Scientist: The target is a transposase IS200-like domain-containing protein from Spirochaetota.

Target sequence: MRKPRFTLPGARYHIIARANRGEFIFQRREIKDLFLALIRKAKKRYKFAIETFCIMDSHIHLIIRPLEGESISRIMQWLLSVFALRFNRRFGLIGHVWMDRFKSFILFTDAQRMKAHAYIANNPVSAGLVHSPYHYSHSAAKFILAGDFSIIEKPPLNLLEFYCNLEMTYHS

Starting binder: MPKTYTNEEAEEKIREAIERGEKSKTLVVAVDVEELPIESGEKASATVESESGKTLDVTFIFVDQ

Backbone model:
Amino acid sequence: MRKPRFTLPGARYHIIARANRGEFIFQRREIKDLFLALIRKAKKRYKFAIETFCIMDSHIHLIIRPLEGESISRIMQWLLSVFALRFNRRFGLIGHVWMDRFKSFILFTDAQRMKAHAYIANNPVSAGLVHSPYHYSHSAAKFILAGDFSIIEKPPLNLLEFYCNLEMTYHS
Amino acid sequence: MPKTYTNEEAEEKIREAIERGEKSKTLVVAVDVEELPIESGEKASATVESESGKTLDVTFIFVDQ
């Protein structure tokens, strides 16, 4: 039998949260840094792993795995609400920062998982911001290159090989 | 026409089906193909296993929302 298997505990979620009206809420580097700092605080509050991420100017992508019965909805609602409060306070704003409730998609197969990793890593390249995933500072590819696992879970060998091959695809 | 589920609803239906002892299930799942690397009409299969060792063979059909 060749069908992929997964167990309901430890499901992987591709998360997308988009700014209201496509606003460039993350245009400033320090605001992207704020979001990462809040992820680190969330790790002290909830049990979860992040496999990959990318913080674009108007939206974020995560692959997140809630652990030990944690709720993806509670983790993301806390993270996005706290960010929105901090963002509005810093800029003297009111109203909704996020367009809608975050979108989530369970990655059911290894093929879907790997496609999502590639898609997220390539988002800055596809947007014309960099010519290699490894040149975008607020992404898992850059964190892997730097050996920084303060946000992402240290990837296993097969995932590291995937990222190595991804860099070679974009090297030229 | 089978009901189309959100991804979150599909997860719950899988849990319910395993608890009922079902052996196979086909689920139509709505996805935003503009935000996800999934094509409308794409199919995938997985075997889901509970902690008790019960299994469910799931065929997913993804459709653009």

All structures and binding effects discussed here are computed predictions, not laboratory measurements.

Binder S45, in strand 2, has no reliable contacts, since the starting design can't be placed with confidence. Does S45Y leave predicted affinity intact?

Colleague: Yes, it is about the same. The placement stays uncertain, and the starting design remains the incumbent, our best so far.

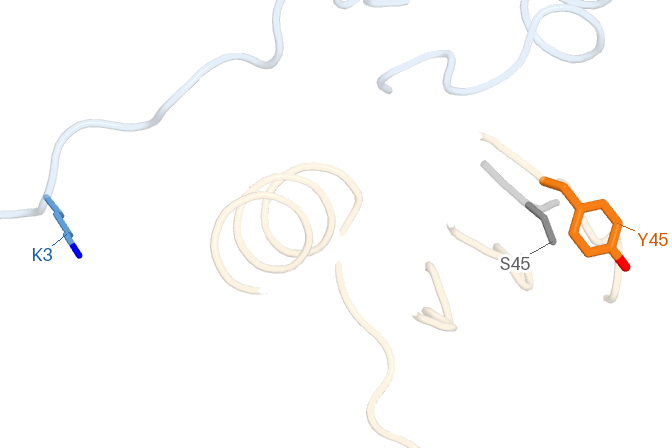
S45Y near target K3, with the old side chain gray, the new one orange and target residues blue. These views use one predicted model apiece and draw its polar contacts as dashes; the description keeps to bonds found in a majority of the models.

Scientist: Would L36Q/I38M/V48F, at two loop positions and one in strand 2, all without established contacts, make predicted binding worse or better?

Colleague: Better, by prediction, and it becomes the incumbent. A credible pose appears: Q36 rests on target F105, M38 on Q112, and F48 on L8 and F108. The aromatic ring plausibly suits that hydrophobic patch, but no single mutation can take the credit.

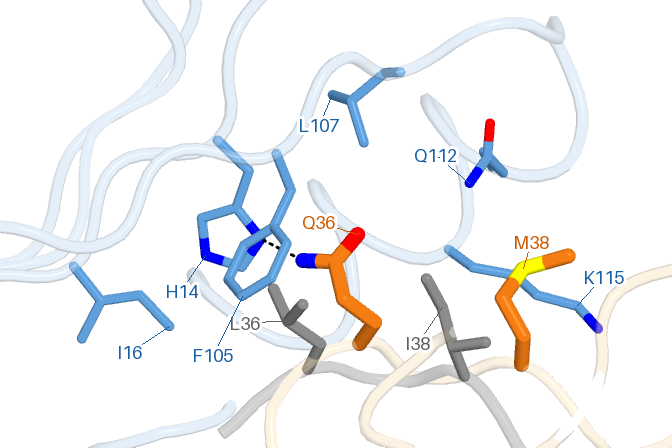
L36Q and I38M near target H14, F105, Q112 and K115.

Scientist: Binder N7, in helix 1, touches target F105, I106 and F108 and hydrogen-bonds to I106's backbone. Q36 touches F105, and A46, in strand 2, touches T109. Would N7S/Q36K/A46R disrupt modelled binding?

Colleague: Yes, severely in the prediction, leaving no dependable pose. Serine may fall short of the backbone, or arginine may crowd T109.

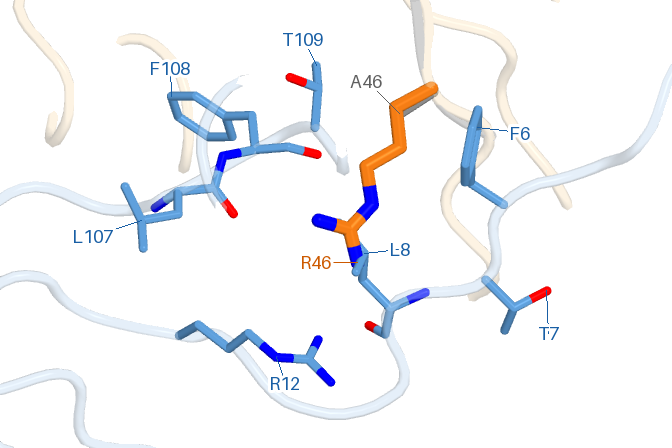
A46R overlaid on the earlier pose, near target L8, F108 and T109.

Scientist: Would N7Q/E35D/E42K be expected to raise or lower binding? Besides N7's contacts, loop residue E35 touches target I16 and forms salt bridges with R18 and K103, while E42, in strand 2, pairs with K115.

Colleague: Lower it greatly, the model says, and the placement turns uncertain. Aspartate has less reach, and lysine would face a like charge, so both are suspects.

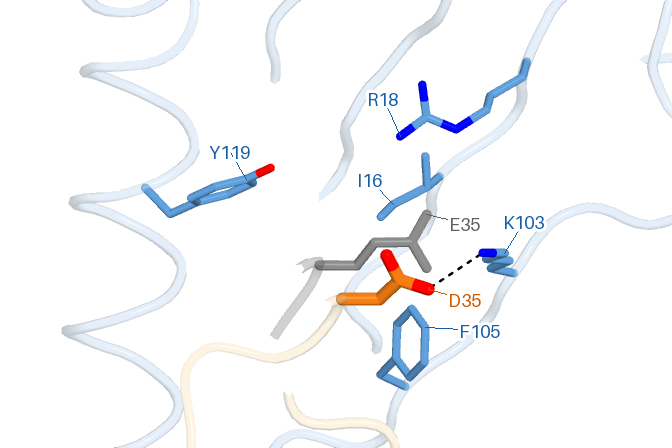
E35D near target I16, R18 and K103.

Scientist: How does E35M alone, replacing that partner of R18 and K103, compare with the incumbent?

Colleague: It is predicted to bind far more weakly, with no reliable pose. Methionine is similarly long but uncharged, which suggests the salt bridges matter.

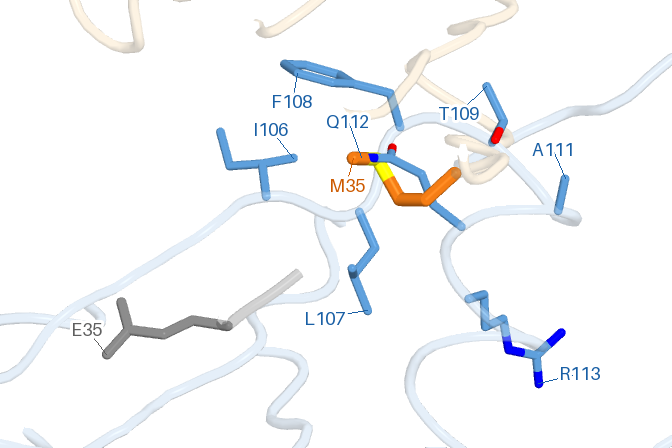
E35M overlaid on the earlier pose, near target F108, T109 and Q112.

Scientist: Binder R15, in helix 1, makes no lasting target contact. Which is predicted to bind more tightly, R15Q or the incumbent?

Colleague: R15Q is, and it takes over. Glutamine lies against target F6 and hydrogen-bonds to its backbone. A shorter, neutral amide probably fits this loop better.

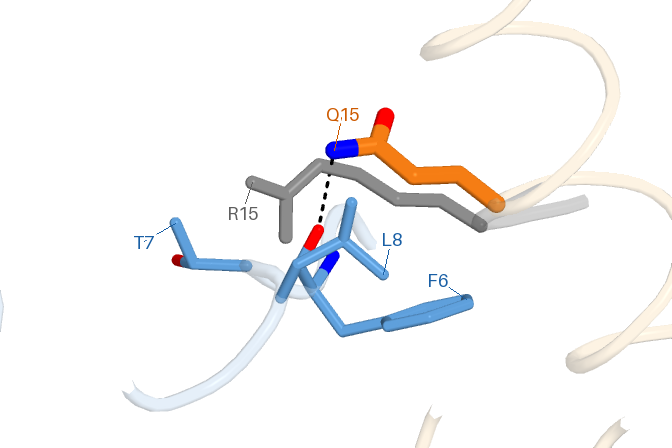
R15Q beside target F6, T7 and L8.

Scientist: Does I18V/E49W/F62H leave computed affinity intact? I18, in helix 1, has no regular target contact, E49, in strand 2, grazes target P9, and F62, in strand 3, leans on Q112.

Colleague: No, predicted affinity drops sharply and the pose becomes doubtful. Shrinking I18 and making position 62 more polar might weaken the binder's own packing, though the tryptophan could also be responsible.

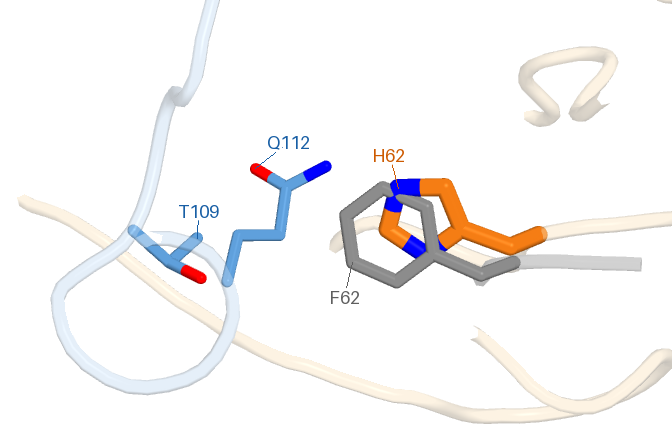
F62H near target T109 and Q112.

Scientist: Would N7Q/P37A be worse or better? N7 bonds to the target's I106 backbone, and loop residue P37 rests on K115 and Y119.

Colleague: Neither, by prediction, so the incumbent stays. Q7 keeps asparagine's contacts, making it a less likely cause of the N7Q/E35D/E42K result. A37 only brushes K115. Binder D32 and Q36 gain contacts with target F105 and H14, perhaps offsetting losses at F108 and Y119.

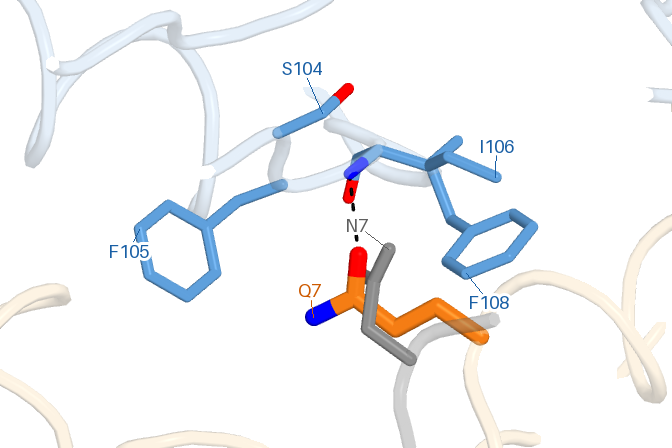
N7Q beside target F105, I106 and F108.

Scientist: Would Q36L/M38V be expected to disrupt binding? These loop residues sit against target F105 and Q112, respectively.

Colleague: Yes, predicted binding weakens. L36 touches H14 as well as F105, and binder D32 gains a salt bridge to K103. However, V38 hardly reaches Q112, and binder E34 loses its backbone hydrogen bond to Y119. Valine may be too short here.

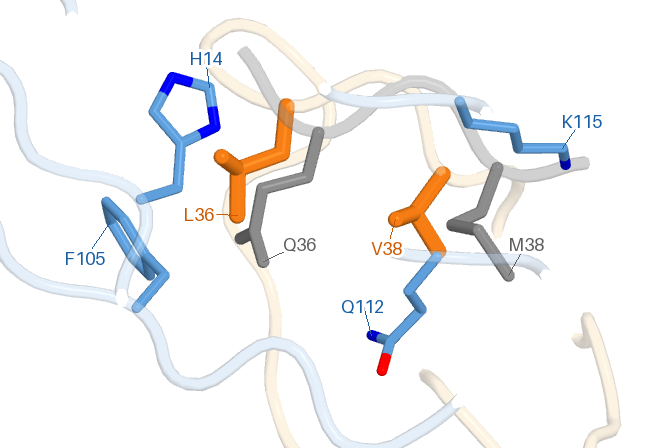
Q36L and M38V near target H14, F105, Q112 and K115.

Scientist: Would I18A/F62T be predicted to raise or lower binding? Of the two old residues, only F62 steadily touches the target, at Q112.

Colleague: Lower it a great deal, most likely, and no trustworthy pose remains. Both mutants altering this pair give up hydrophobic bulk, but neither tells us which position matters more.

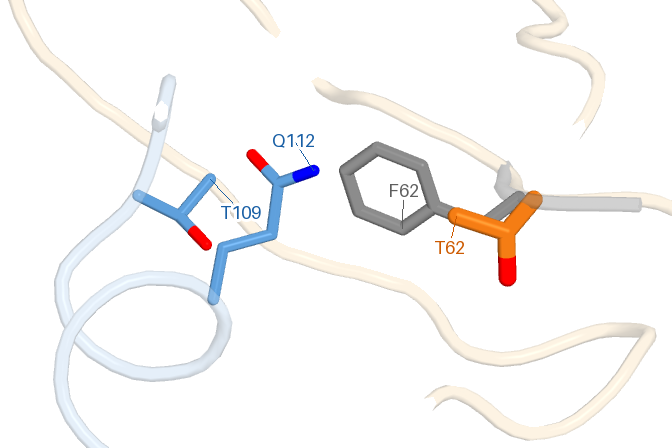
F62T overlaid on the earlier pose, near target T109 and Q112.

Scientist: In strand 2, E42 pairs with target K115, A44 touches T109, and S50 skims P9. How does E42F/A44G/S50Q bind?

Colleague: More weakly than the incumbent, in the model. F42 lies on A111 without the salt bridge, G44 scarcely meets T109, and Q50 still only skims P9. Binder E35 gains contact with F105, which apparently doesn't compensate.

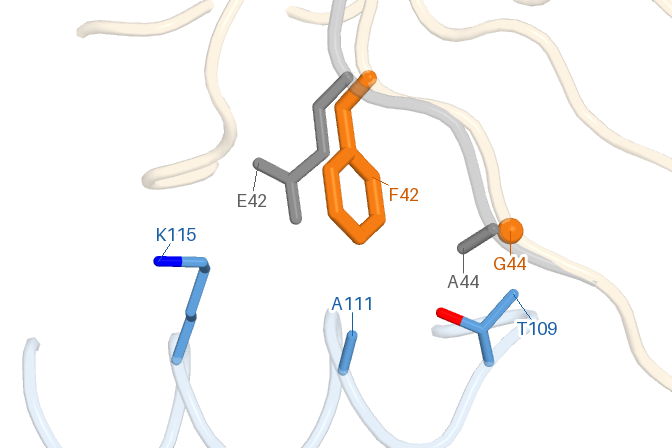
E42F and A44G near target T109, A111 and K115.

Scientist: E35 bridges target R18 and K103, and F60, in strand 3, lies on F108 and T109. Which is expected to bind more tightly, E35W/F60Y or the incumbent?

Colleague: The incumbent, by a wide predicted margin. The mutant can't be placed reliably. Given E35M, losing the glutamate could suffice, so F60Y can't be judged separately.

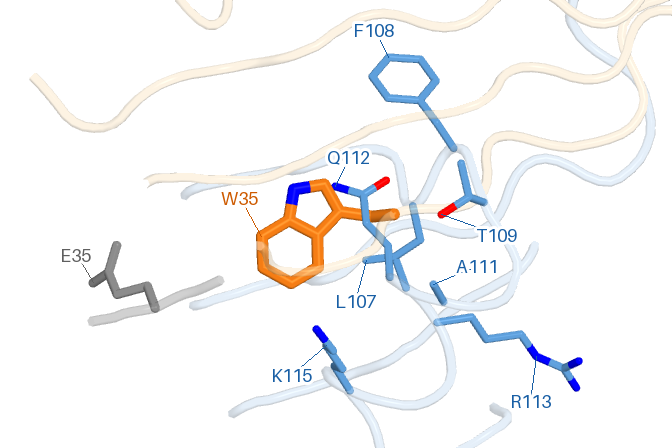
E35W overlaid on the earlier pose, near target F108, Q112 and K115.

Scientist: Binder S45 only grazes target T109. Does S45T leave modelled affinity intact?

Colleague: No, predicted affinity falls. Threonine grazes T109 just as serine does, so the contacts don't explain it.

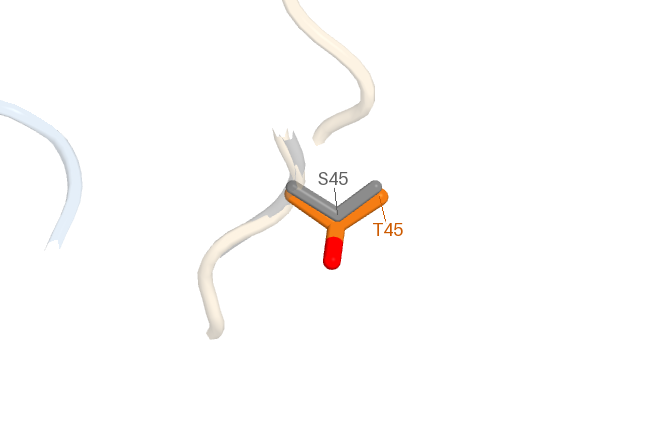
S45T, with no target residue close enough to draw.

Scientist: Would S40N/A46S be worse or better? Loop residue S40 has no steady target partner, and A46 touches target T109.

Colleague: Better, as modelled, and both mutations carry forward. S46 keeps T109 and adds a hydrogen bond to the backbone of target F108. N40 still has no partner, so serine's small hydroxyl is the likelier explanation, though it isn't tested alone.

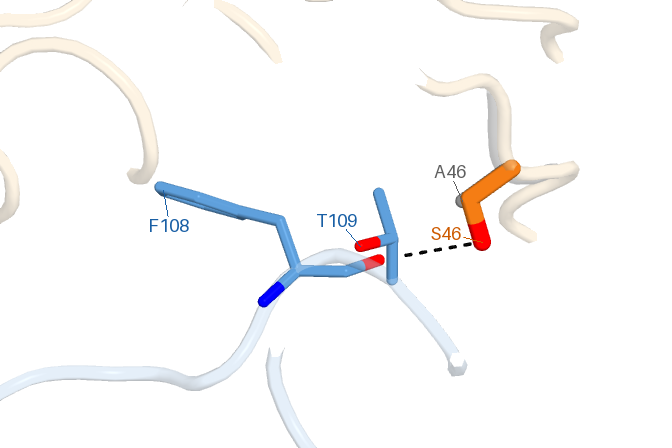
A46S beside target F108 and T109.

Scientist: A44 also rests on target T109. Would A44D be expected to disrupt binding?

Colleague: No, it enhances predicted binding and becomes the incumbent. Aspartate keeps the packing and adds a hydrogen bond to T109. A short carboxylate is a natural partner for threonine, which probably explains the gain.

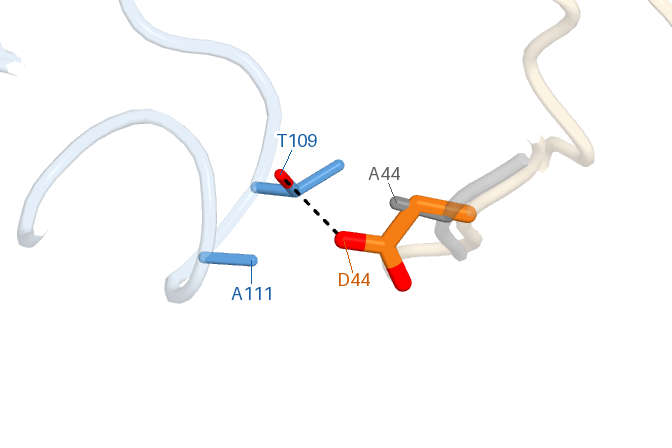
A44D near target T109 and A111.

Scientist: With D44 and S46 now flanking it, S45 still just brushes target T109. Would S45T be expected to raise or lower binding here?

Colleague: Neither, most likely, and the incumbent stays. The light T109 contact persists, although binder Q15 loses its hydrogen bond to F6. Threonine offers no predicted gain in either setting.

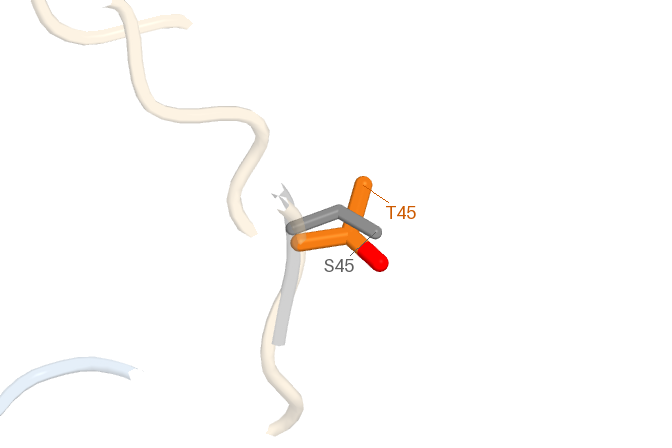
S45T, with no target residue in drawing range.

Scientist: Binder V28, in strand 1, has no persistent target contact. How does V28T compare with the incumbent?

Colleague: It is expected to bind far more weakly, without a convincing pose. Interface contacts don't account for that. Threonine swaps a methyl for a hydroxyl, which might disturb the binder's hydrophobic core.

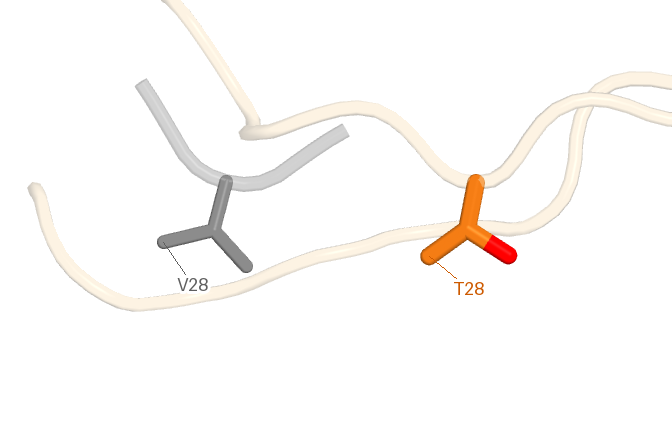
V28T overlaid on the earlier pose, with no target residue close enough to draw.

Scientist: Loop residue T4, like V28, has no steady target contact. Which is predicted to bind more tightly, T4I/V28T or the incumbent?

Colleague: The incumbent, by far. The mutant adopts a different pose, and neither new residue engages the target. T4I evidently doesn't make up for V28T.

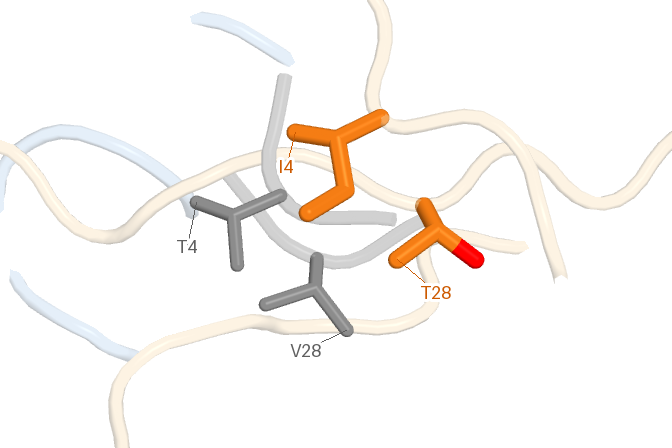
T4I and V28T, with the old binder overlaid on the new pose and no target residue close enough to draw.

Scientist: Which design is best overall?

Colleague: The one carrying R15Q/L36Q/I38M/S40N/A44D/A46S/V48F. It has a confidently modelled interface and is predicted to bind far better than the start.

Final binder: MPKTYTNEEAEEKIQEAIERGEKSKTLVVAVDVEEQPMENGEKDSSTFESESGKTLDVTFIFVDQ

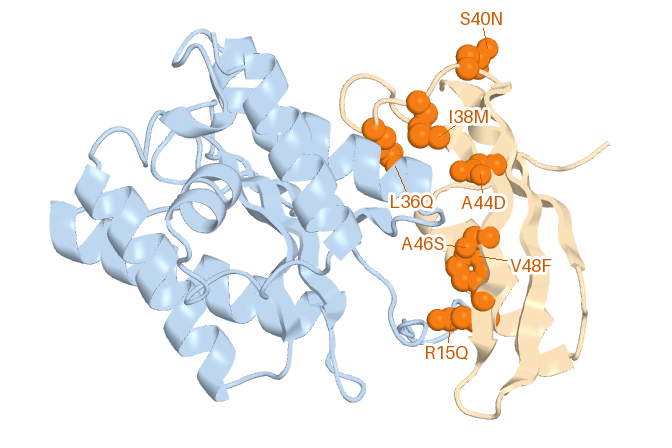
The final complex, with the target pale blue, the binder pale orange and side chains that differ from the start as orange spheres.

Scientist: What does this target want from a binder?

Colleague: The predictions favor hydrophobic cover for target F108, supplied by binder A10, I14, F48, F60 and F62, with I14 and F48 also meeting L8. They favor glutamate at binder position 35 for target R18 and K103, and less decisively at 42 for K115. The binder's loop adds Q36 against F105 and the long M38 against Q112.

Polar side chains supply the hydrogen bonds: an amide at 7 for the I106 backbone, E11 for Y13, Q15 for the F6 backbone, S46 for the F108 backbone and D44 for T109.

The predictions argue against removing the charge at 35, putting threonine at 28, or trimming 18 and 62 together. Even binder residues away from the interface can matter, perhaps by holding the fold in shape.